Designing a minibinder against a RelE/ParE family toxin

The target was a type II toxin-antitoxin system RelE/ParE family toxin from Alphaproteobacteria.

Target sequence: MTFRIVFRASARRDIEVLAGHSEIRWGKRQTRQYLDELESNIQQLVDNPLRYPEFEPRPNLRRMNCGRHAVFYAVEEGRIEIVRVLHVASDLNQLI

Starting binder: MIEEIAKKLKEKYPNARGTLEAFKLEDGEFLVLFVLEYPDGRQRYYYGIFDEGKFSRVVERSSLFKAIADFIELLLGRKQIIKEFPEDILELLR

This is the structural model for those sequences.
């Protein structure tokens, strides 16, 4: 079965925030490199959607760590929904 | 104004629904990022400039990350952002 990656609006905003912070701190080249790496890891989820553990407070979500961020996603029939992309130091219980 | 942007997107992309985010720039233009979802579930990713009731530029990217990278570079390059409209509640279609 082939899975499609889709992004919830909340995840889009999370990525915008991290991209903005990164560009201010490290410039556009470093930011594009980080975004490319994040995208690559997210796309690899289609090969094994259940690879990463369920997130205990919200067991329908799974957590993949990628660099300094945690990617929270849900696996549904034929699709993987990216729900949040949060810095690993964030208070995940309040943000999710 | 967000409603006006959403209305124009609905006219241009009548078979899609989605979300948008817009930033009002100092010169009265809006820099807009929008994601359209079609009935088959696929998403398409865009950014553009909205000025005087219409889009003067719209760019599609095949990747959300590419669209966001371009959008953020343009946003920060304009330097003088007057107001952010973080509206994810706007539906482009019903």
């Amino acid at each position: 079965m082939t899975f499609r990656i889709v992004f919830r609006a909340s995840a889009r905003r999370d990525i915008e925030v991290l991209a903005g912070h990164s560009e201010i701190r490290w410039g556009k080249r470093q930011t594009r490199q980080y975004l490319d790496e994040l995208e690559s890891n997210i796309q690899q989820l289609v090969d094994n959607p259940l690879r990463y553990p369920e997130f205990e407070p919200r067991p329908n979500l799974r957590r993949m760590n990628c660099g300094r961020h945690a990617v929270f996603y849900a696996v549904e029939e034929g699709r993987i929904e990216i729900v949040r992309v949060l810095h690993v130091a964030s208070d995940l219980n309040q943000l999710i | 104004m967000i409603e006006e942007i959403a209305k124009k997107l609905k006219e241009k992309y009548p078979n899609a629904r989605g979300t948008l985010e817009a930033f009002k720039l100092e010169d009265g233009e809006f820099l807009v990022l929008f994601v359209l979802e079609y009935p088959d579930g696929r998403q398409r990713y865009y950014y553009g400039i909205f000025d005087e009731g219409k889009f003067s530029r719209v760019v599609e990217r095949s990747s959300l990350f590419k669209a966001i990278a371009d959008f953020i570079e343009l946003l920060l390059g304009r330097k003088q952002i007057i107001k952010e409209f973080p509206e994810d509640i706007l539906e482009l279609l019903r």

Every structure and binding outcome here is a computed prediction, untested by experiment.

Candidate 1. We began with L33F/R42E/F65N. In the starting binder, our first template, L33 rested against target E16, R42 grazed target R4, and F65 nestled among target F7, I15, L35, L38, E39 and I42. Carrying these changes, the binder was predicted to bind far worse, with no reliable placement. A small, polar asparagine probably could not fill that largely hydrophobic pocket.

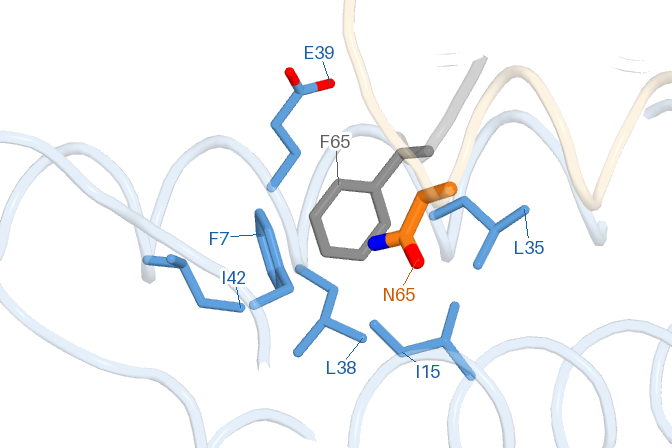
F65N overlaid on the template's pose near target F7, I15, L35, L38, E39 and I42, with the old side chain gray, the new one orange and target residues blue. Only one of the repeated predictions is pictured each time, with dashes for its possible hydrogen bonds; some don't hold up in repeat predictions, and the text doesn't count them.

Candidate 2. In T19K/G41N/F65N/I72V, the same pocket change came with new company. T19 had hydrogen-bonded to target R12, G41 skimmed target R4 and V6, and I72 lay against target A19, G20 and E23. The set was predicted to reduce affinity sharply, and its pose was uncertain. F65N was again a suspect, although a lysine beside R12 could also have been repelled.

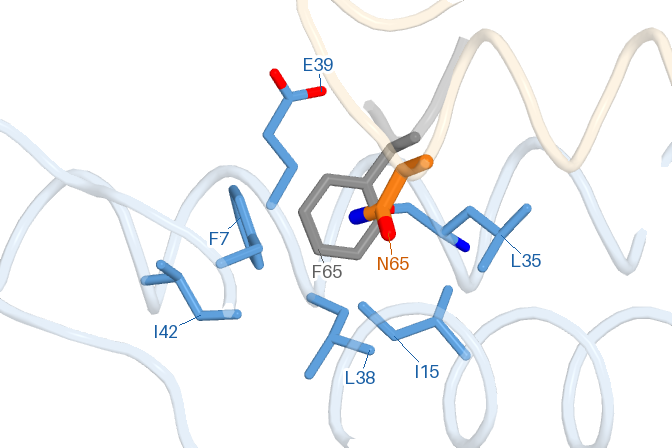
F65N overlaid on the template's pose, by target F7, I15, L35 and L38.

Candidate 3. Next came Q43R/Y45L/E73D. Q43 had touched target V6 and hydrogen-bonded to the target backbone at F7, Y45 brushed target I5 and F7, and E73 formed salt bridges with target K28 and R32. In the prediction, this binder greatly underperformed the template. Without a dependable pose, we could not trace the cause.

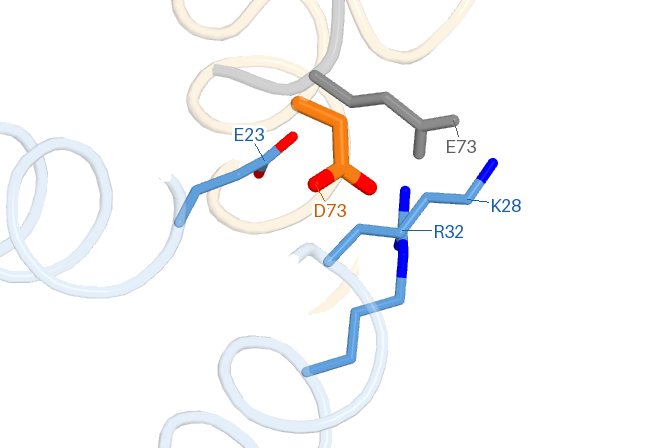
E73D overlaid on the template's pose, near target E23, K28 and R32.

Candidate 4. T19S/L33S/I72L revisited the residues facing target R12, E16 and the A19, G20 and E23 patch. The binder was expected to bind worse. S19 kept the bond to R12, but S33 hardly reached E16 and L72 lost E23. Binder E37 and Y47 gained contacts, while hydrogen bonds involving binder D40 and Q43 disappeared. Looser packing and those lost bonds may have outweighed the gains.

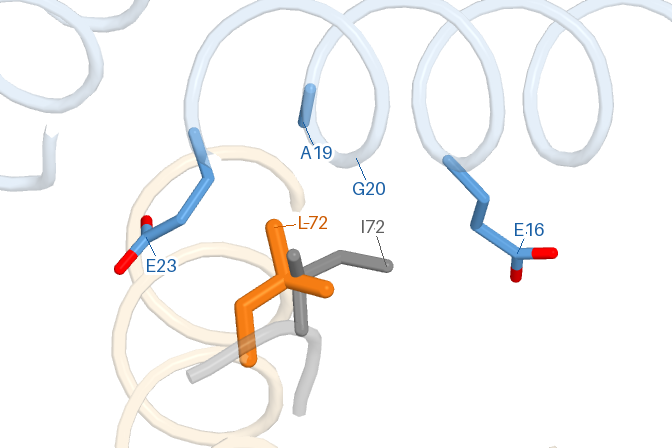
I72L beside target E16, A19, G20 and E23.

Candidate 5. E21R/Q43E/E73V altered Q43's link to target V6 and F7, E73's salt bridges, and E21, which sat near the like-charged target E16. It was predicted to reduce affinity. R21 paired with E16 and touched target R13, but E43 lost the bond to F7, V73 only leaned on K28, and binder D40's backbone bond vanished. One new charge pair apparently could not cover those losses.

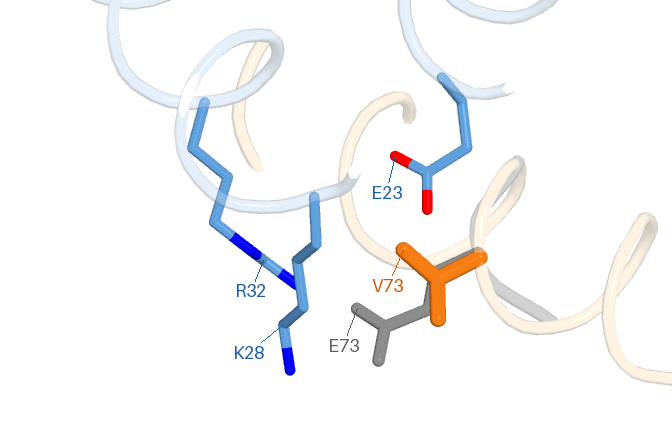
E73V with target E23, K28 and R32.

Candidate 6. We then assessed L64P/A69E/L92E. L64 had pressed against target F7 and R12, A69 against target R32, and L92 had no lasting contact. The modelled binder fell far behind the template. P64 kept its neighbors, but proline may have strained the helix beside F65. E69 paired with R32, yet approached the acidic target D36, and binder D70 lost its own bridge to R32.

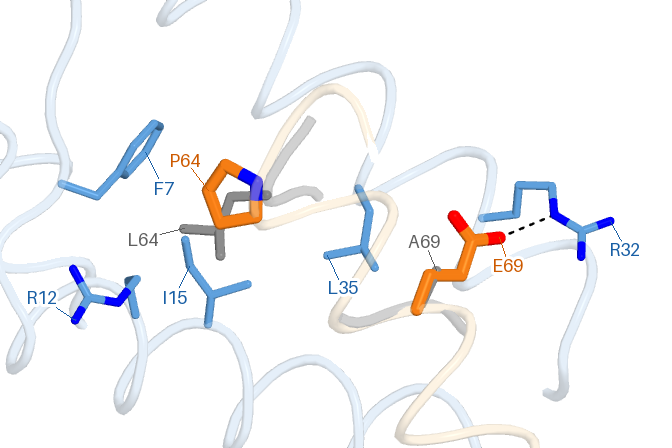
L64P/A69E among target F7, R12, I15, R32 and L35.

Candidate 7. L33M/Q43M/S63M/L76P replaced the contacts with target E16, V6 and F7, along with S63's hydrogen bond to target E39 and L76's packing against target E23 and I24. Predicted binding was far worse, with no trustworthy pose. Methionine cannot reproduce those side-chain hydrogen bonds and proline disrupts helices, so several explanations were plausible.

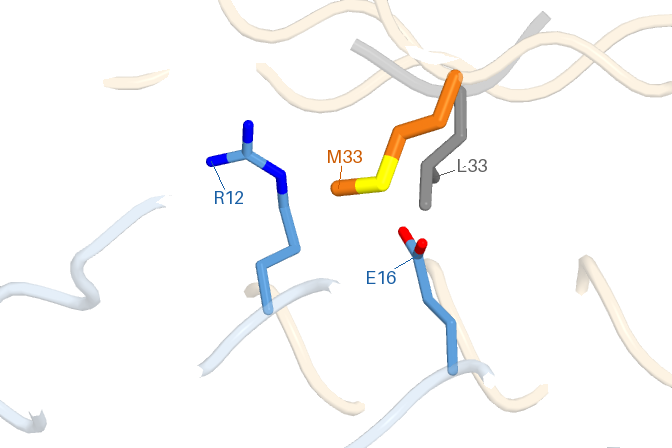
L33M near target R12 and E16.

Candidate 8. T19N/R42I/Y45F changed the hydrogen-bond partner of target R12 and two strand residues that had only skirted target R4, I5 and F7. It was predicted to enhance affinity and became the template. N19 kept the R12 bond and added target A9, I42 settled against R4, and F45 against F7. Closer packing and one less positive charge near R4 probably helped, though no change was tested alone.

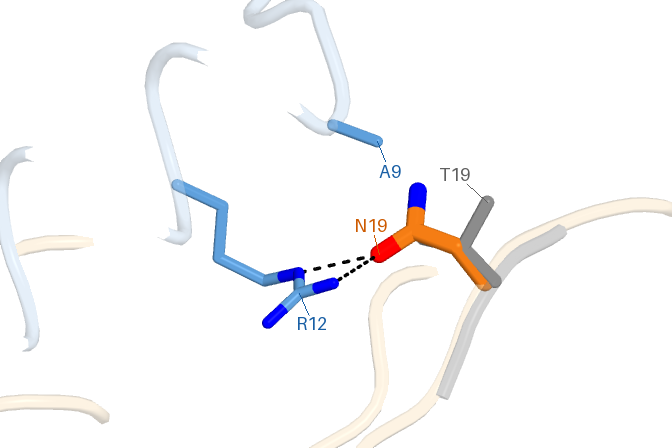
T19N beside target A9 and R12.

Candidate 9. On this template we assessed D40E/F65K/I89S. D40 had made a backbone hydrogen bond with target R4, F65 filled its pocket, and I89 grazed target V17. The binder was computed to underperform by a wide margin and could not be placed reliably. Burying a charged lysine in the pocket would probably be costly, even with target E39 nearby.

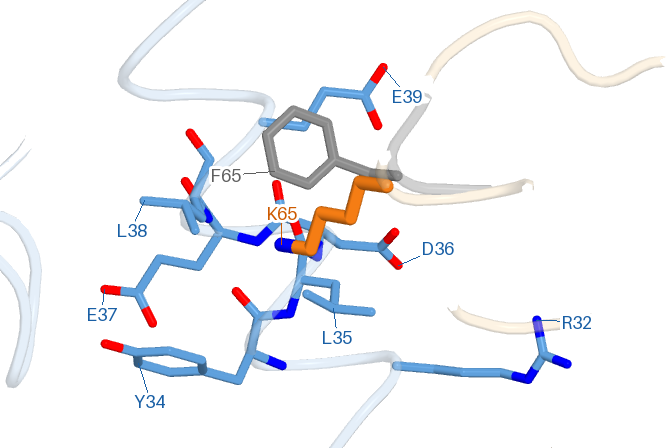
F65K overlaid on the template's pose, near target R32, L35, D36, L38 and E39.

Candidate 10. G41P/F65Y/D70E involved the pocket phenylalanine, a glycine lightly touching target R4, V6 and R79, and D70's salt bridge to target R32. The binder was predicted to bind far worse. Y65 no longer contacted target I15 or L35, E70 lost the bridge, and binder N19, E21 and L33 also shed contacts. Tyrosine's hydroxyl may have kept the ring from seating properly.

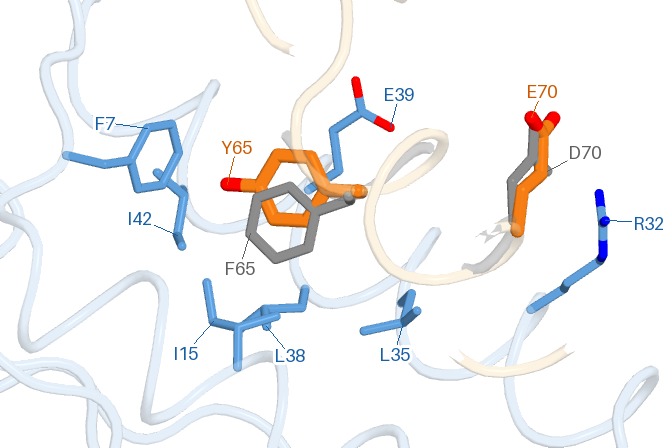
F65Y/D70E with target F7, I15, R32, L35, L38, E39 and I42.

Candidate 11. In K8A/L20F/E21S/D88S, neither K8 nor D88 had held a steady contact. L20 had brushed target R12, while E21 now bridged to R12 but remained close to the acidic E16. The set was predicted to enhance affinity and was carried forward. F20 made a backbone hydrogen bond with R12, and S21 hydrogen-bonded to both R12 and E16. A neutral hydroxyl plausibly suited these opposite charges because it repelled neither.

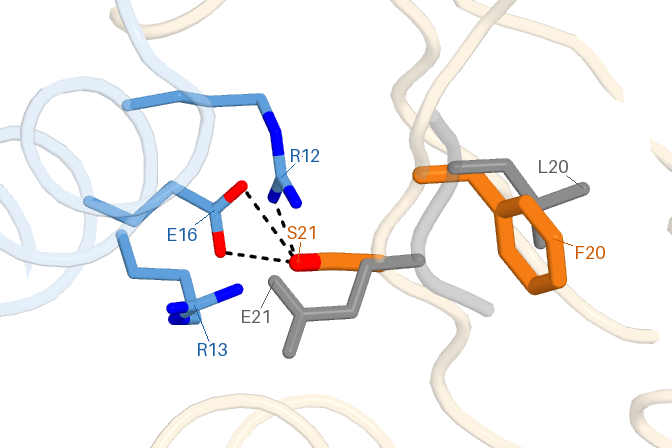
E21S/L20F beside target R12, R13 and E16.

Candidate 12. We next assessed F65L/I68F/S88N. F65 had occupied the pocket, I68 lay against target I15 and E16, and S88 had no regular partner. The modelled binder greatly underperformed the template and lacked a convincing pose. Leucine may have underfilled the pocket, or the new ring at 68 may have crowded the target helix.

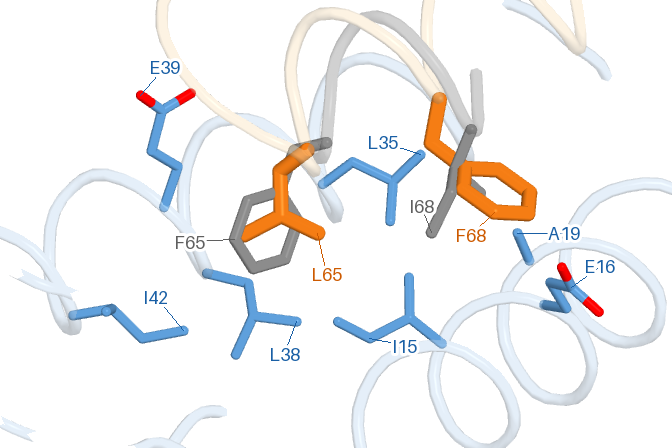
F65L/I68F overlaid against target I15, E16, A19, L35, L38, E39 and I42.

Candidate 13. F20E/E73N/E91W changed F20, bonded through the backbone to target R12, E73, bridged to target K28 and R32, and E91, which grazed R12. Predicted binding was about the same, and the template stayed. E20 kept the backbone bond, suggesting the ring was unnecessary. N73 touched K28 and hydrogen-bonded to target E23, perhaps offsetting the lost bridges, while W91 had no steady contact.

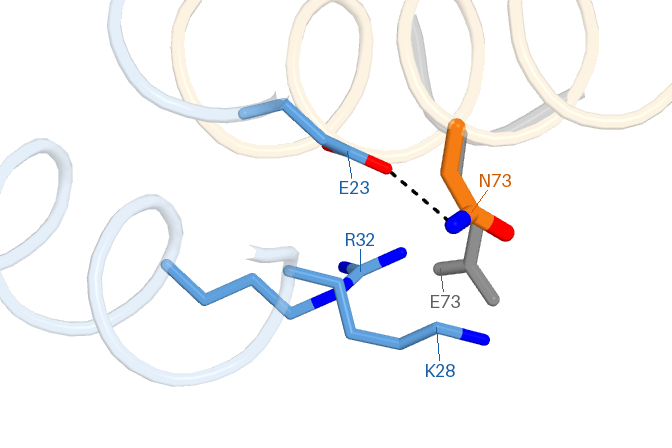
E73N near target E23, K28 and R32.

Candidate 14. I42E/F71Y/E91D altered residues that now only brushed target R4, E16 and R12, respectively. It was expected to roughly preserve affinity, and we kept the template. E42 and Y71 remained marginal, and D91 lost touch with the target. This tolerance made R42E an unlikely culprit in candidate 1.

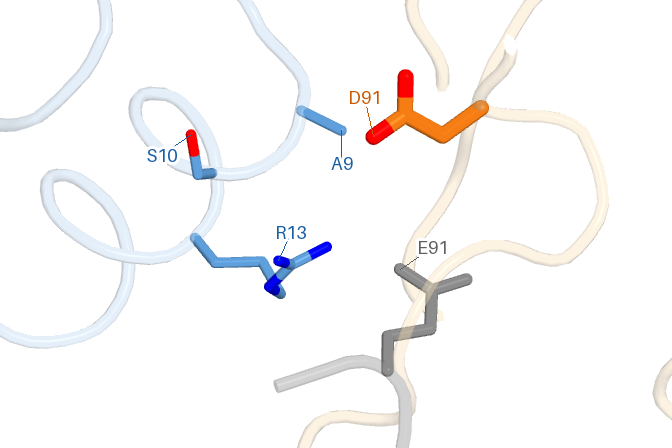
E91D near target A9, S10 and R13, with the old binder overlaid on the new pose.

Candidate 15. We assessed V35T/D40M/K66Y/E73P. V35 had skimmed target R12, D40 bonded to target R4, K66 now paired with target E39, and E73 with target K28 and R32. The binder was predicted to underperform the template. T35 stayed marginal, M40 lost the bond, and Y66 and P73 offered only packing. Binder E37 also lost its bridge to target R79. The combined polar losses, or a proline in the helix, could explain the decline.

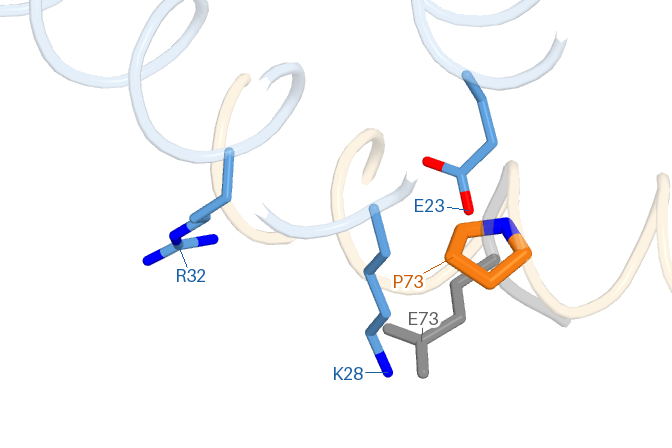
E73P with target E23, K28 and R32.

Candidate 16. F45L/L64F/F65Y changed three residues packed around target F7, with L64 also touching target R12 and F65 filling the pocket. Predicted binding was far worse. L45 left F7, F64 kept its neighbors, and binder K66 lost its salt bridge. Y65 again missed target I15 and L35, strengthening the inference that tyrosine fitted poorly.

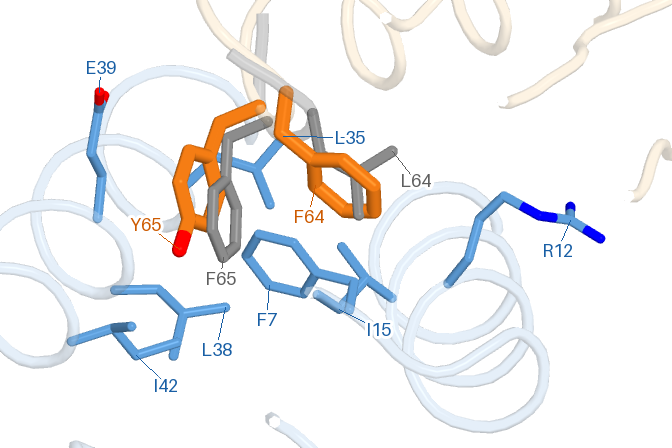
F65Y/L64F among target F7, R12, I15, L35, L38, E39 and I42.

Candidate 17. S63P/A69M/E91K replaced S63, hydrogen-bonded to target E39, A69, resting on target R32, and E91, grazing target R12. It was predicted to reduce affinity. P63 merely touched E39, M69 reached target K28, T31 and L35 instead of R32, and K91 had no stable partner. Binder K66 and D70 lost their salt bridges, perhaps because the bulkier methionine shifted the helix.

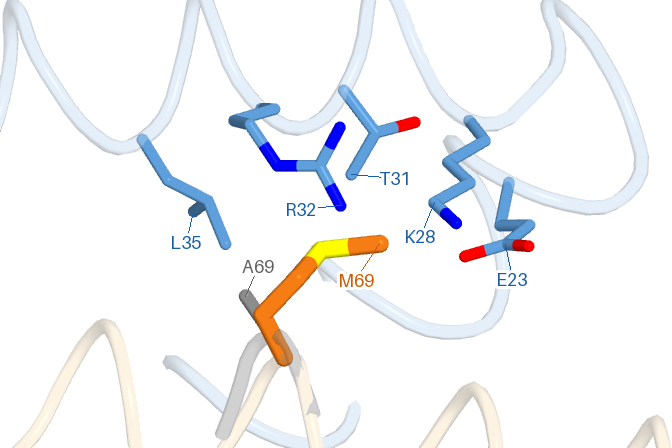
A69M near target E23, K28, T31, R32 and L35.

The best design was candidate 11, combining T19N/R42I/Y45F with K8A/L20F/E21S/D88S. It had a confidently modelled interface and was predicted to bind far better than the start.

Final binder: MIEEIAKALKEKYPNARGNFSAFKLEDGEFLVLFVLEYPDGIQRFYYGIFDEGKFSRVVERSSLFKAIADFIELLLGRKQIIKEFPESILELLR

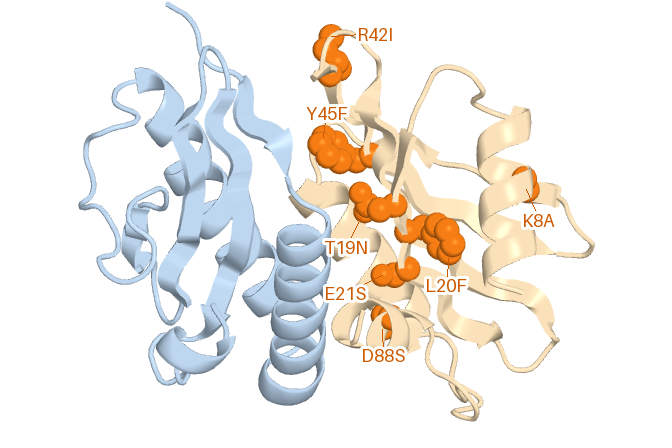
The final complex, with the target pale blue, the binder pale orange and side chains differing from the start as orange spheres.

What did the predictions favor? Above all, they favored phenylalanine at binder position 65, in the pocket lined by target F7, I15, L35, L38, E39 and I42. Every candidate with asparagine, lysine, tyrosine or leucine there fared far worse, though always alongside other changes. Hydrophobic L64, I68, I72 and L76 extended that helical face, with a small alanine at 69.

On the binder's strands, the predictions favored neutral hydrogen-bonding N19 and S21 facing target R12 and E16, L33 packed against that pair, and Q43 and F45 at target F7. Around the rim, binder D40 bonded to target R4, E37 paired with target R79, S63 and K66 met target E39, and D70 met target R32. Binder position 73 accepted glutamate or asparagine, while 20, 42, 71 and 91 tolerated change. The predictions argued against replacing F65, putting proline in or next to the binding helix, and giving up several polar contacts at once.